Nanobody variants against a bacterial uracil DNA glycosylase superfamily protein

The target is a bacterial uracil DNA glycosylase superfamily protein, or possibly one domain of it.

Target sequence: MPQNYKYLIMSYQYPFGQQVQSLVQQDRTPKKVFVLGVYASAVHARWKKDGKTICPALAVASEPRIFWDGNIDEAKEIISKIQIPTEVGTLEPAGEHLNGPSAKVLDEHILGILGYSRKNAWLCDLLPETRINDGQAKVIEKEYNPLIEKYGLNEVNIPKRPTVFCDDKRRQEIVSELKESKASLLVLLGDIPIAQFLNKVAEVPYKSLQEYVELYGYGTITAATVDGHTVNVLPLAHPRQIGALGAHSDKWTKFHQEWESNINK

Starting nanobody sequence (both chains are numbered sequentially): ELQLVESGGGLVQAGGSLTVSCAASGRTSDIVIMGWSRQAPGKERELVAVIGRKGFALYADTVKGRFTISRDNAKNTLYLQMNSLKPEDTAMYYCAAPLKPELREKYWGQGTQVTVSG

Backbone model:
């Protein structure tokens, strides 16, 4: 049976043994806005040994909620539960802005601009679990994996970041959440939610933020029908593209800033 | 109110060409985008092509390279040139015009039948 072990794997594990959790909207009461991102991030820890930083931001646990703000006290609590042999070092919360960097952009430059807070929002990702990016994979291979046998550490089996974030089954789960939310506004954060969710579940011709901008202009709200449910749609740049983050885009930042200036017109 | 009237449908052999058109009248100043959708018997309506006021056009993958959408803003008329037609293109073709987004209104024509034989 080439797939027997798939039925035995309950979830993926981070370095040092925490289980990957699926992040779903916890407050299921009606909301004003539904926000669809790409995939869950993680709690990052600074891994130190003998006074030296081995990794400034190692992914070690699932975030406590979708678009978590990186609260330092929560990070300390979560990291304190991680058992690490003293021989391999210590973990502490990663430095400022290495946990929850997209949350501030979401709150201030998207929800706040629309006149909303988290209380008004249903948050959802295409992929509700973390995936390993290239930087994390390199650190795990170089620094963590050599220690596994010697110190009895778990293997890290988190899949790499995929190109397809959402299949038909997942799209139907998100449609069900959208309907449950009663939200009249669907915000899509970047190209991937547009191409892999909206274009697949609604009769819209565009597959990217750029195509949307060419038809309508950045920040224009349009109507769409999703499984018989009519909703207003607002594609925007992803927080990582318009914040001071590694995926920053000058183009999208300019579009977004112009939208912010004009929203009250 | 806005009215949309399609014309130009008919019977055509596979590999042939056909142009359908849509005349808009009434509230035409509220139109932002115009488009064509089609519905084959027993299937859901599908989007074929859309065109913005400035001429930017998008196409469904199934028709890209074979169909061309255009609009004449002075005449408020929308066109769909269909080349290299296949039996799978057989459908009722509907003109649609979503109005300004804040109005949340979308108007449809009665449709024009395109039948591709062979």
């Amino acid at each position: 049976m080439p797939q027997n072990y798939k039925y035995l794997i309950m979830s993926y594990q981070y370095p040092f043994g925490q289980q990957v959790q699926s992040l779903v909207q916890q407050d299921r009461t009606p909301k004003k806005v539904f926000v669809l991102g790409v995939y869950a991030s993680a709690v990052h820890a600074r891994w130190k040994k003998d006074g030296k930083t081995i990794c400034p931001a190692l992914a070690v646990a699932s975030e406590p909620r979708i678009f978590w703000d990186g609260n330092i006290d929560e990070a300390k609590e979560i990291i304190s539960k991680i058992q690490i042999p003293t021989e391999v070092g210590t973990l502490e919360p990663a430095g400022e802005h290495l946990n929850g960097p997209s949350a501030k952009v979401l709150d201030e430059h998207i929800l706040g601009i629309l006149g909303y807070s988290r209380k008004n929002a249903w948050l959802c990702d295409l992929l509700p679990e973390t995936r390993i990016n290239d930087g994390q994979a390199k650190v795990i291979e170089k620094e963590y994996n050599p220690l596994i046998e010697k110190y009895g550490l778990n293997e890290v089996n988190i899949p790499k970041r995929p190109t397809v974030f959402c299949d038909d089954k997942r799209r139907q789960e998100i449609v069900s959440e959208l309907k449950e939310s009663k939200a009249s506004l669907l915000v899509l954060l970047g190209d991937i939610p547009i191409a892999q969710f909206l274009n697949k579940v609604a009769e819209v011709p565009y597959k990217s933020l750029q195509e949307y901008v060419e038809l309508y202009g950045y920040g224009t709200i349009t109507a769409a029908t999703v499984d018989g449910h009519t909703v207003n749609v607002l594609p925007l740049a992803h927080p990582r593209q318009i914040g001071a983050l590694g995926a920053h885009s000058d183009k999208w930042t300019k579009f977004h800033q112009e939208w912010e200036s004009n929203i009250n017109k | 109110e806005l009215q949309l009237v399609e014309s130009g449908g008919g019977l055509v052999q596979a590999g042939g060409s056909l142009t359908v058109s849509c005349a808009a009248s009434g509230r035409t100043s509220d139109i932002v985008i115009m488009g064509w959708s089609r519905q084959a018997p027993g299937k859901e309506r599908e989007l074929v092509a859309v065109i913005g006021r400035k001429g930017f056009a998008l196409y469904a993958d199934t028709v890209k390279g074979r169909f061309t959408i255009s609009r004449d803003n002075a005449k408020n008329t929308l066109y769909l040139q269909m080349n290299s037609l296949k039996p799978e293109d057989t459908a009722m073709y509907y003109c649609a015009a979503p109005l300004k987004p804040e109005l949340r209104e979308k108007y449809w024509g009665q449709g024009t039948q395109v039948t591709v034989s062979g």

All structures and outcomes described here are computed predictions, and none has been measured in an experiment.

(1) The binder change R104V, in CDR3, ranks better than the starting design, and this variant becomes the parent. The starting design cannot be placed reliably on the target, whereas V104 rests against target A223, A224 and T230. These small residues probably accommodate a compact nonpolar side chain more readily than a long, charged one.

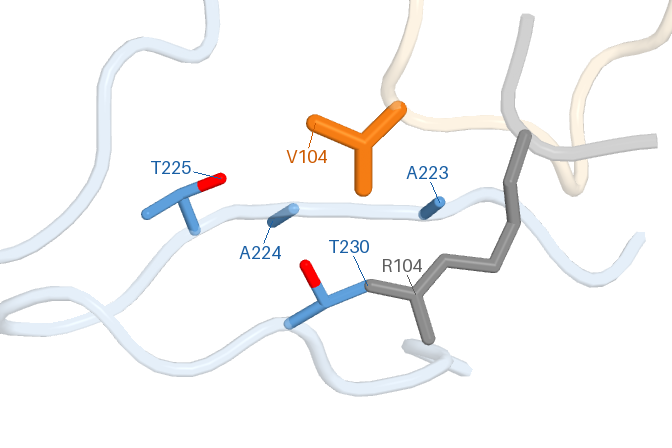
R104V beside target A223, A224 and T230, with the old binder laid onto the new pose, the old side chain gray, the new one orange and target residues blue. Here and below, any dashes link polar atoms that lie close in one sampled model; a bond that most other predictions lack is treated as absent in the text.

(2) Combining F56N in CDR2 with V104W gives a variant that ranks far worse than the parent. In the parent, binder F56 lies against the target's helical residues E211, E214 and L215, but the variant has no dependable pose. Lost aromatic packing at 56 or excess bulk at 104 could be responsible, and the pair does not separate them.

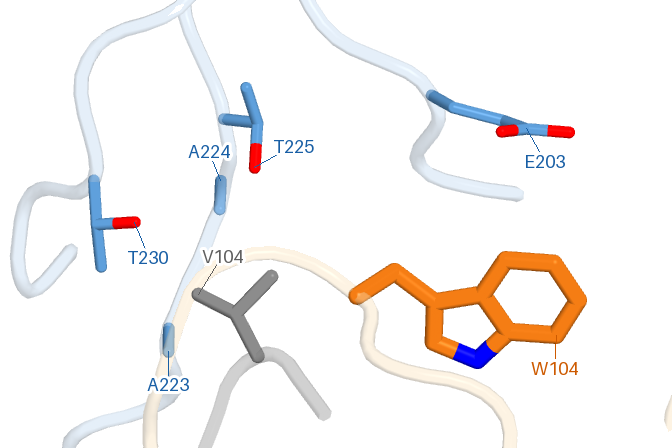
V104W, laid onto the parent's pose, near target E203, A223, A224 and T230.

(3) F56I alone is expected to reduce affinity sharply, and the parent stands. The packing on target E211, E214 and L215 gives way to an uncertain pose. Since isoleucine is also hydrophobic, this helix surface seems to need the breadth or reach of the ring.

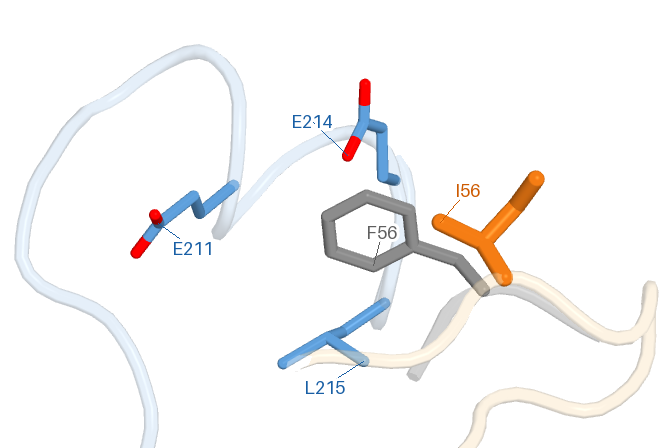
F56I beside target E211, E214 and L215.

(4) I33V in CDR1 and L103M in CDR3 together rank better, and both are carried forward. Binder residue 33 sits against target L215 and Y216 before and after, while residue 103 only grazes target A223 in either form. The contacts do not explain the gain, and neither change can be credited alone.

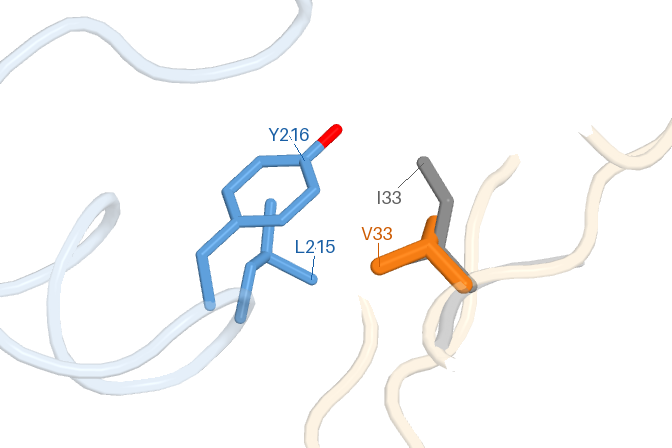
I33V next to target L215 and Y216.

(5) With L58Y in CDR2 and E102V in CDR3, the design ranks far worse and is set aside. Binder L58 nestles among target P205, Y206, E211 and L215, of which tyrosine keeps only the first two. Binder E102 brushes target I221, T222, A223 and N232, whereas valine makes no lasting contact. Binder P101 also loses its packing on target T220 and its backbone hydrogen bond with target A223, and binder V104 leaves target T230. Either change could underlie this wider loosening.

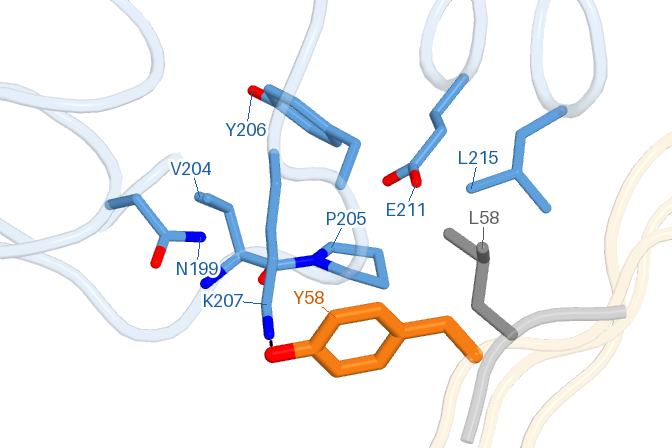
L58Y among target P205, Y206, E211 and L215.

(6) The reversion V104R ranks worse, so valine stays. Valine contacts target A223 and T230, while arginine only skims A223, and the backbone hydrogen bond between binder P101 and target A223 disappears. A compact residue at 104 may help CDR3 lie close to this target strand.

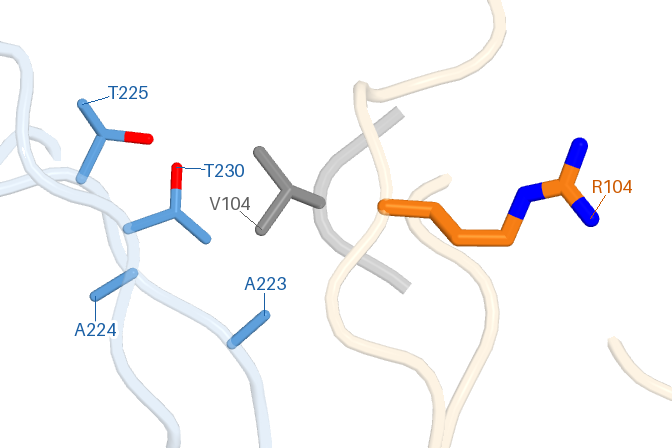
V104R near target A223, A224, T225 and T230.

(7) For V33Y, a large reduction in affinity is expected, and the change is dropped. Valine fits against target L215 and Y216, but with tyrosine no reliable complex emerges. Isoleucine and valine both pack here, which suggests room for a branched aliphatic group but not for a large ring.

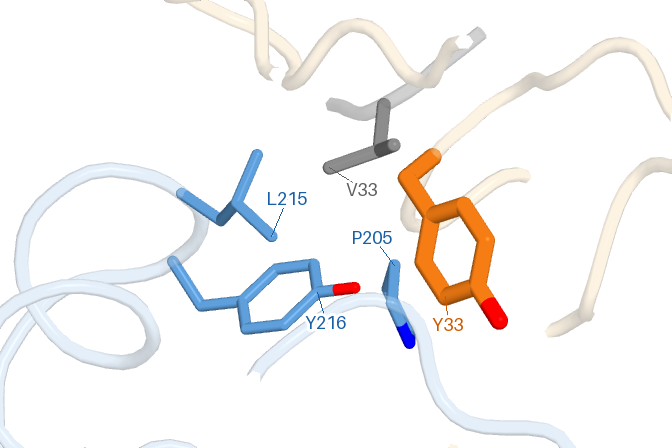
V33Y with target P205, L215 and Y216.

(8) E102N is expected to enhance affinity and joins the parent. Glutamate makes only glancing contact with target I221, T222, A223 and N232, whereas asparagine settles onto I221 and T222. A shorter, neutral side chain plausibly lies against this uncharged stretch at less cost in lost hydration.

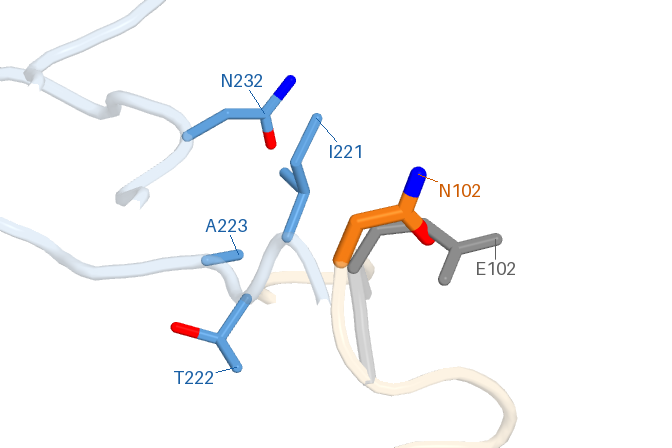
E102N alongside target I221, T222, A223 and N232.

(9) V104N ranks worse than this new parent and is not kept. Packing on target A223 and T230 dwindles to a light touch on A223. Binder P101 loses its backbone hydrogen bond with target A223, and binder V32 leaves target Y216. Binder framework residue L47 gains packing and a backbone hydrogen bond to target E203, apparently too little to offset the loss of valine's nonpolar fit.

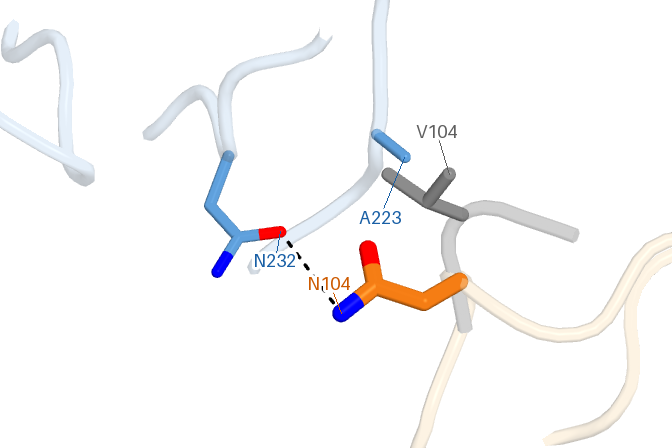
V104N near target A223 and N232, with the old binder laid onto the new pose.

(10) The L58R variant ranks far worse, leaving the parent unchanged. Leucine spans target P205, Y206, E211 and L215, while the arginine variant cannot be positioned with confidence. Despite the acidic E211, this patch is largely nonpolar and probably suits a long, charged side chain poorly.

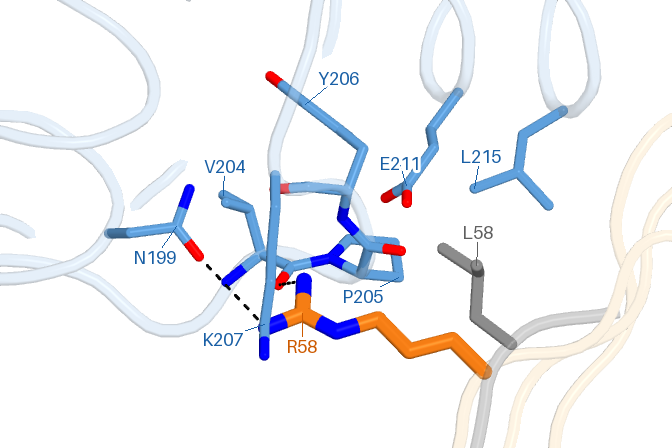
L58R among target P205, Y206, K207, E211 and L215.

(11) V104M is expected to reduce affinity, and valine is retained. Methionine keeps the contact with target T230 but not with A223. Binder P101 loses its packing on target Y216 and its backbone hydrogen bond with target A223, although binder L47 gains a backbone hydrogen bond to target E203. Hydrophobicity alone appears insufficient at 104, where valine's short, branched shape may also matter.

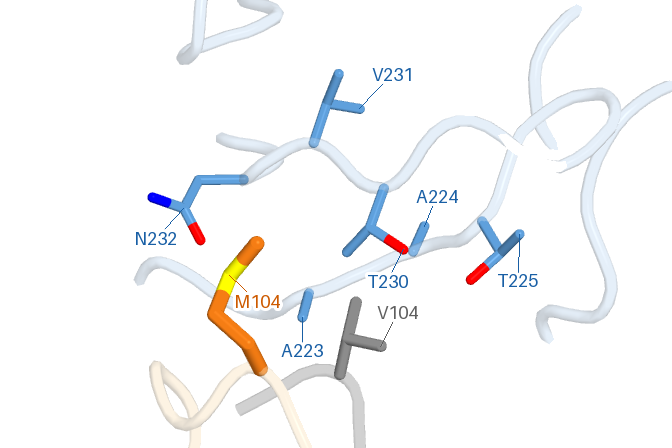
V104M beside target A223, T230 and N232.

(12) V104R, now made in the parent carrying N102, again ranks worse and is discarded. Arginine here lies on target A223 and N232 in place of A223 and T230. Binder M103 gains contact with target Y216 and T222, but binder V32 and P101 both lose target Y216, and P101 also loses target T220. Accommodating arginine seems to cost packing elsewhere.

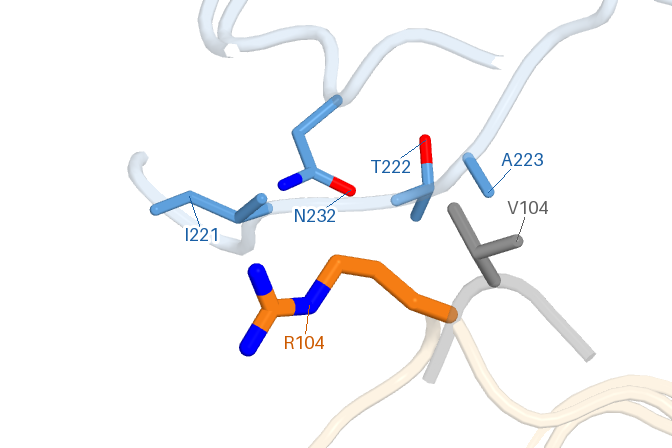
V104R near target I221, T222, A223 and N232, with the old binder laid onto the new pose.

(13) With V104D the design ranks far worse, and the parent is kept. Aspartate scarcely reaches target A223 and gives up T230, while binder V32 and P101 come away from target Y216. The penalty exceeds that of the similarly sized asparagine, suggesting that negative charge is especially unfavorable here.

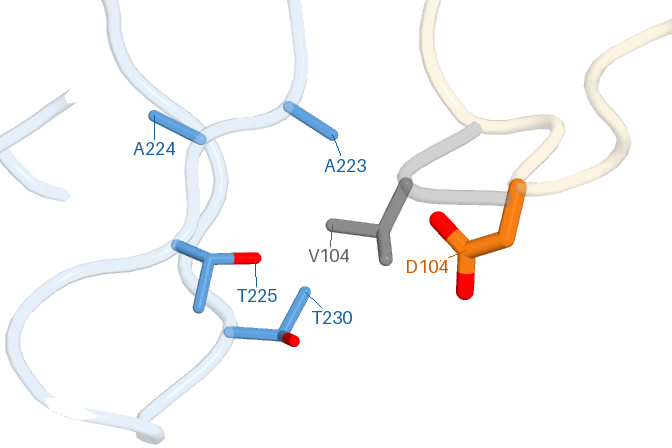
V104D next to target A223, A224, T225 and T230.

(14) L58V is expected to reduce affinity greatly and is not adopted. Valine still meets target P205 and L215 but no longer Y206 or E211. Binder D61 gains a salt bridge with target K207, while binder P101 loses contact with target Y216. Valine is probably too short to fill the patch that leucine covers.

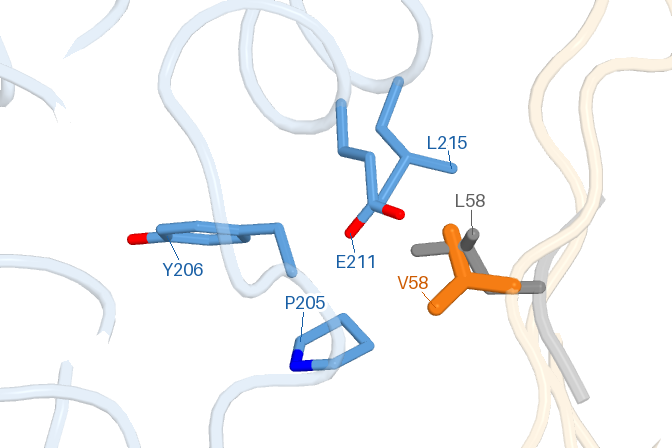
L58V with target P205, Y206, E211 and L215.

(15) P98Q, in CDR3, ranks better than the parent and is retained. Proline has no persistent target contact, whereas glutamine both lies against target Y216 and forms a hydrogen bond with it. The pose shifts: binder L47 gains packing and a backbone hydrogen bond to target E203, binder M103 replaces V32 and P101 against target Y216, and P101 leaves target T220. Pairing an amide with the tyrosine is a plausible source of the gain, though the shift may contribute.

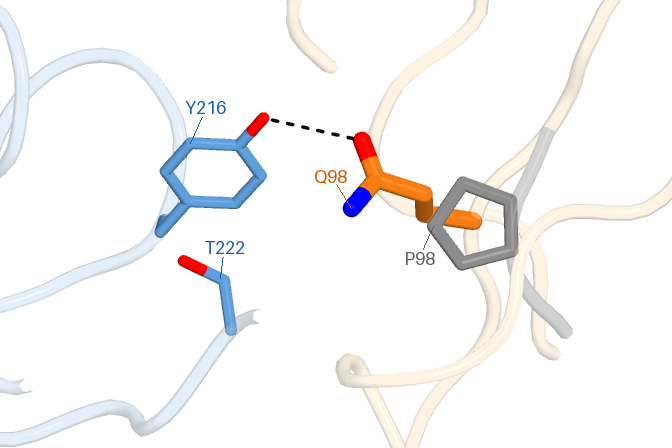
P98Q near target Y216 and T222, with the old binder laid onto the new pose.

The best design overall is variant 15, which carries I33V, P98Q, E102N, L103M and R104V. It ranks far better than the start, and its interface is predicted with confidence.

Final sequence: ELQLVESGGGLVQAGGSLTVSCAASGRTSDIVVMGWSRQAPGKERELVAVIGRKGFALYADTVKGRFTISRDNAKNTLYLQMNSLKPEDTAMYYCAAQLKPNMVEKYWGQGTQVTVSG

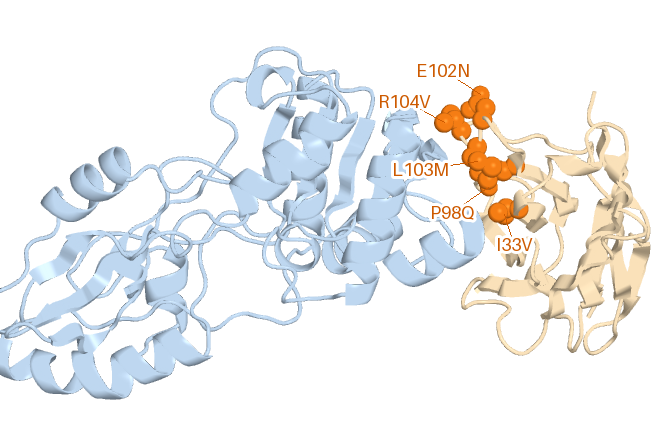
The whole final complex, with the target pale blue, the binder pale orange and the side chains that differ from the start as orange spheres.

The predictions favor a binder that covers the target surface around P205, L215 and Y216 with closely fitted nonpolar side chains. These are the aromatic F56 on the helix, L58 reaching from the P205 loop to that helix, and a small branched residue at 33, supported by binder V50. Polar contacts complete the modelled interface: binder Q98 with target Y216, binder D61 with target K207, and a backbone hydrogen bond between binder L47 and target E203.

Toward the target strand around A223, the predictions favor valine at binder position 104 and asparagine over glutamate at 102, although N102 is not among the main contacts in the final pose. Binder M103 rests on target Y216 and T220, but its separate contribution is untested. The changes to avoid are isoleucine at 56, tyrosine at 33, valine or arginine at 58, and long, polar or charged side chains at 104, particularly aspartate.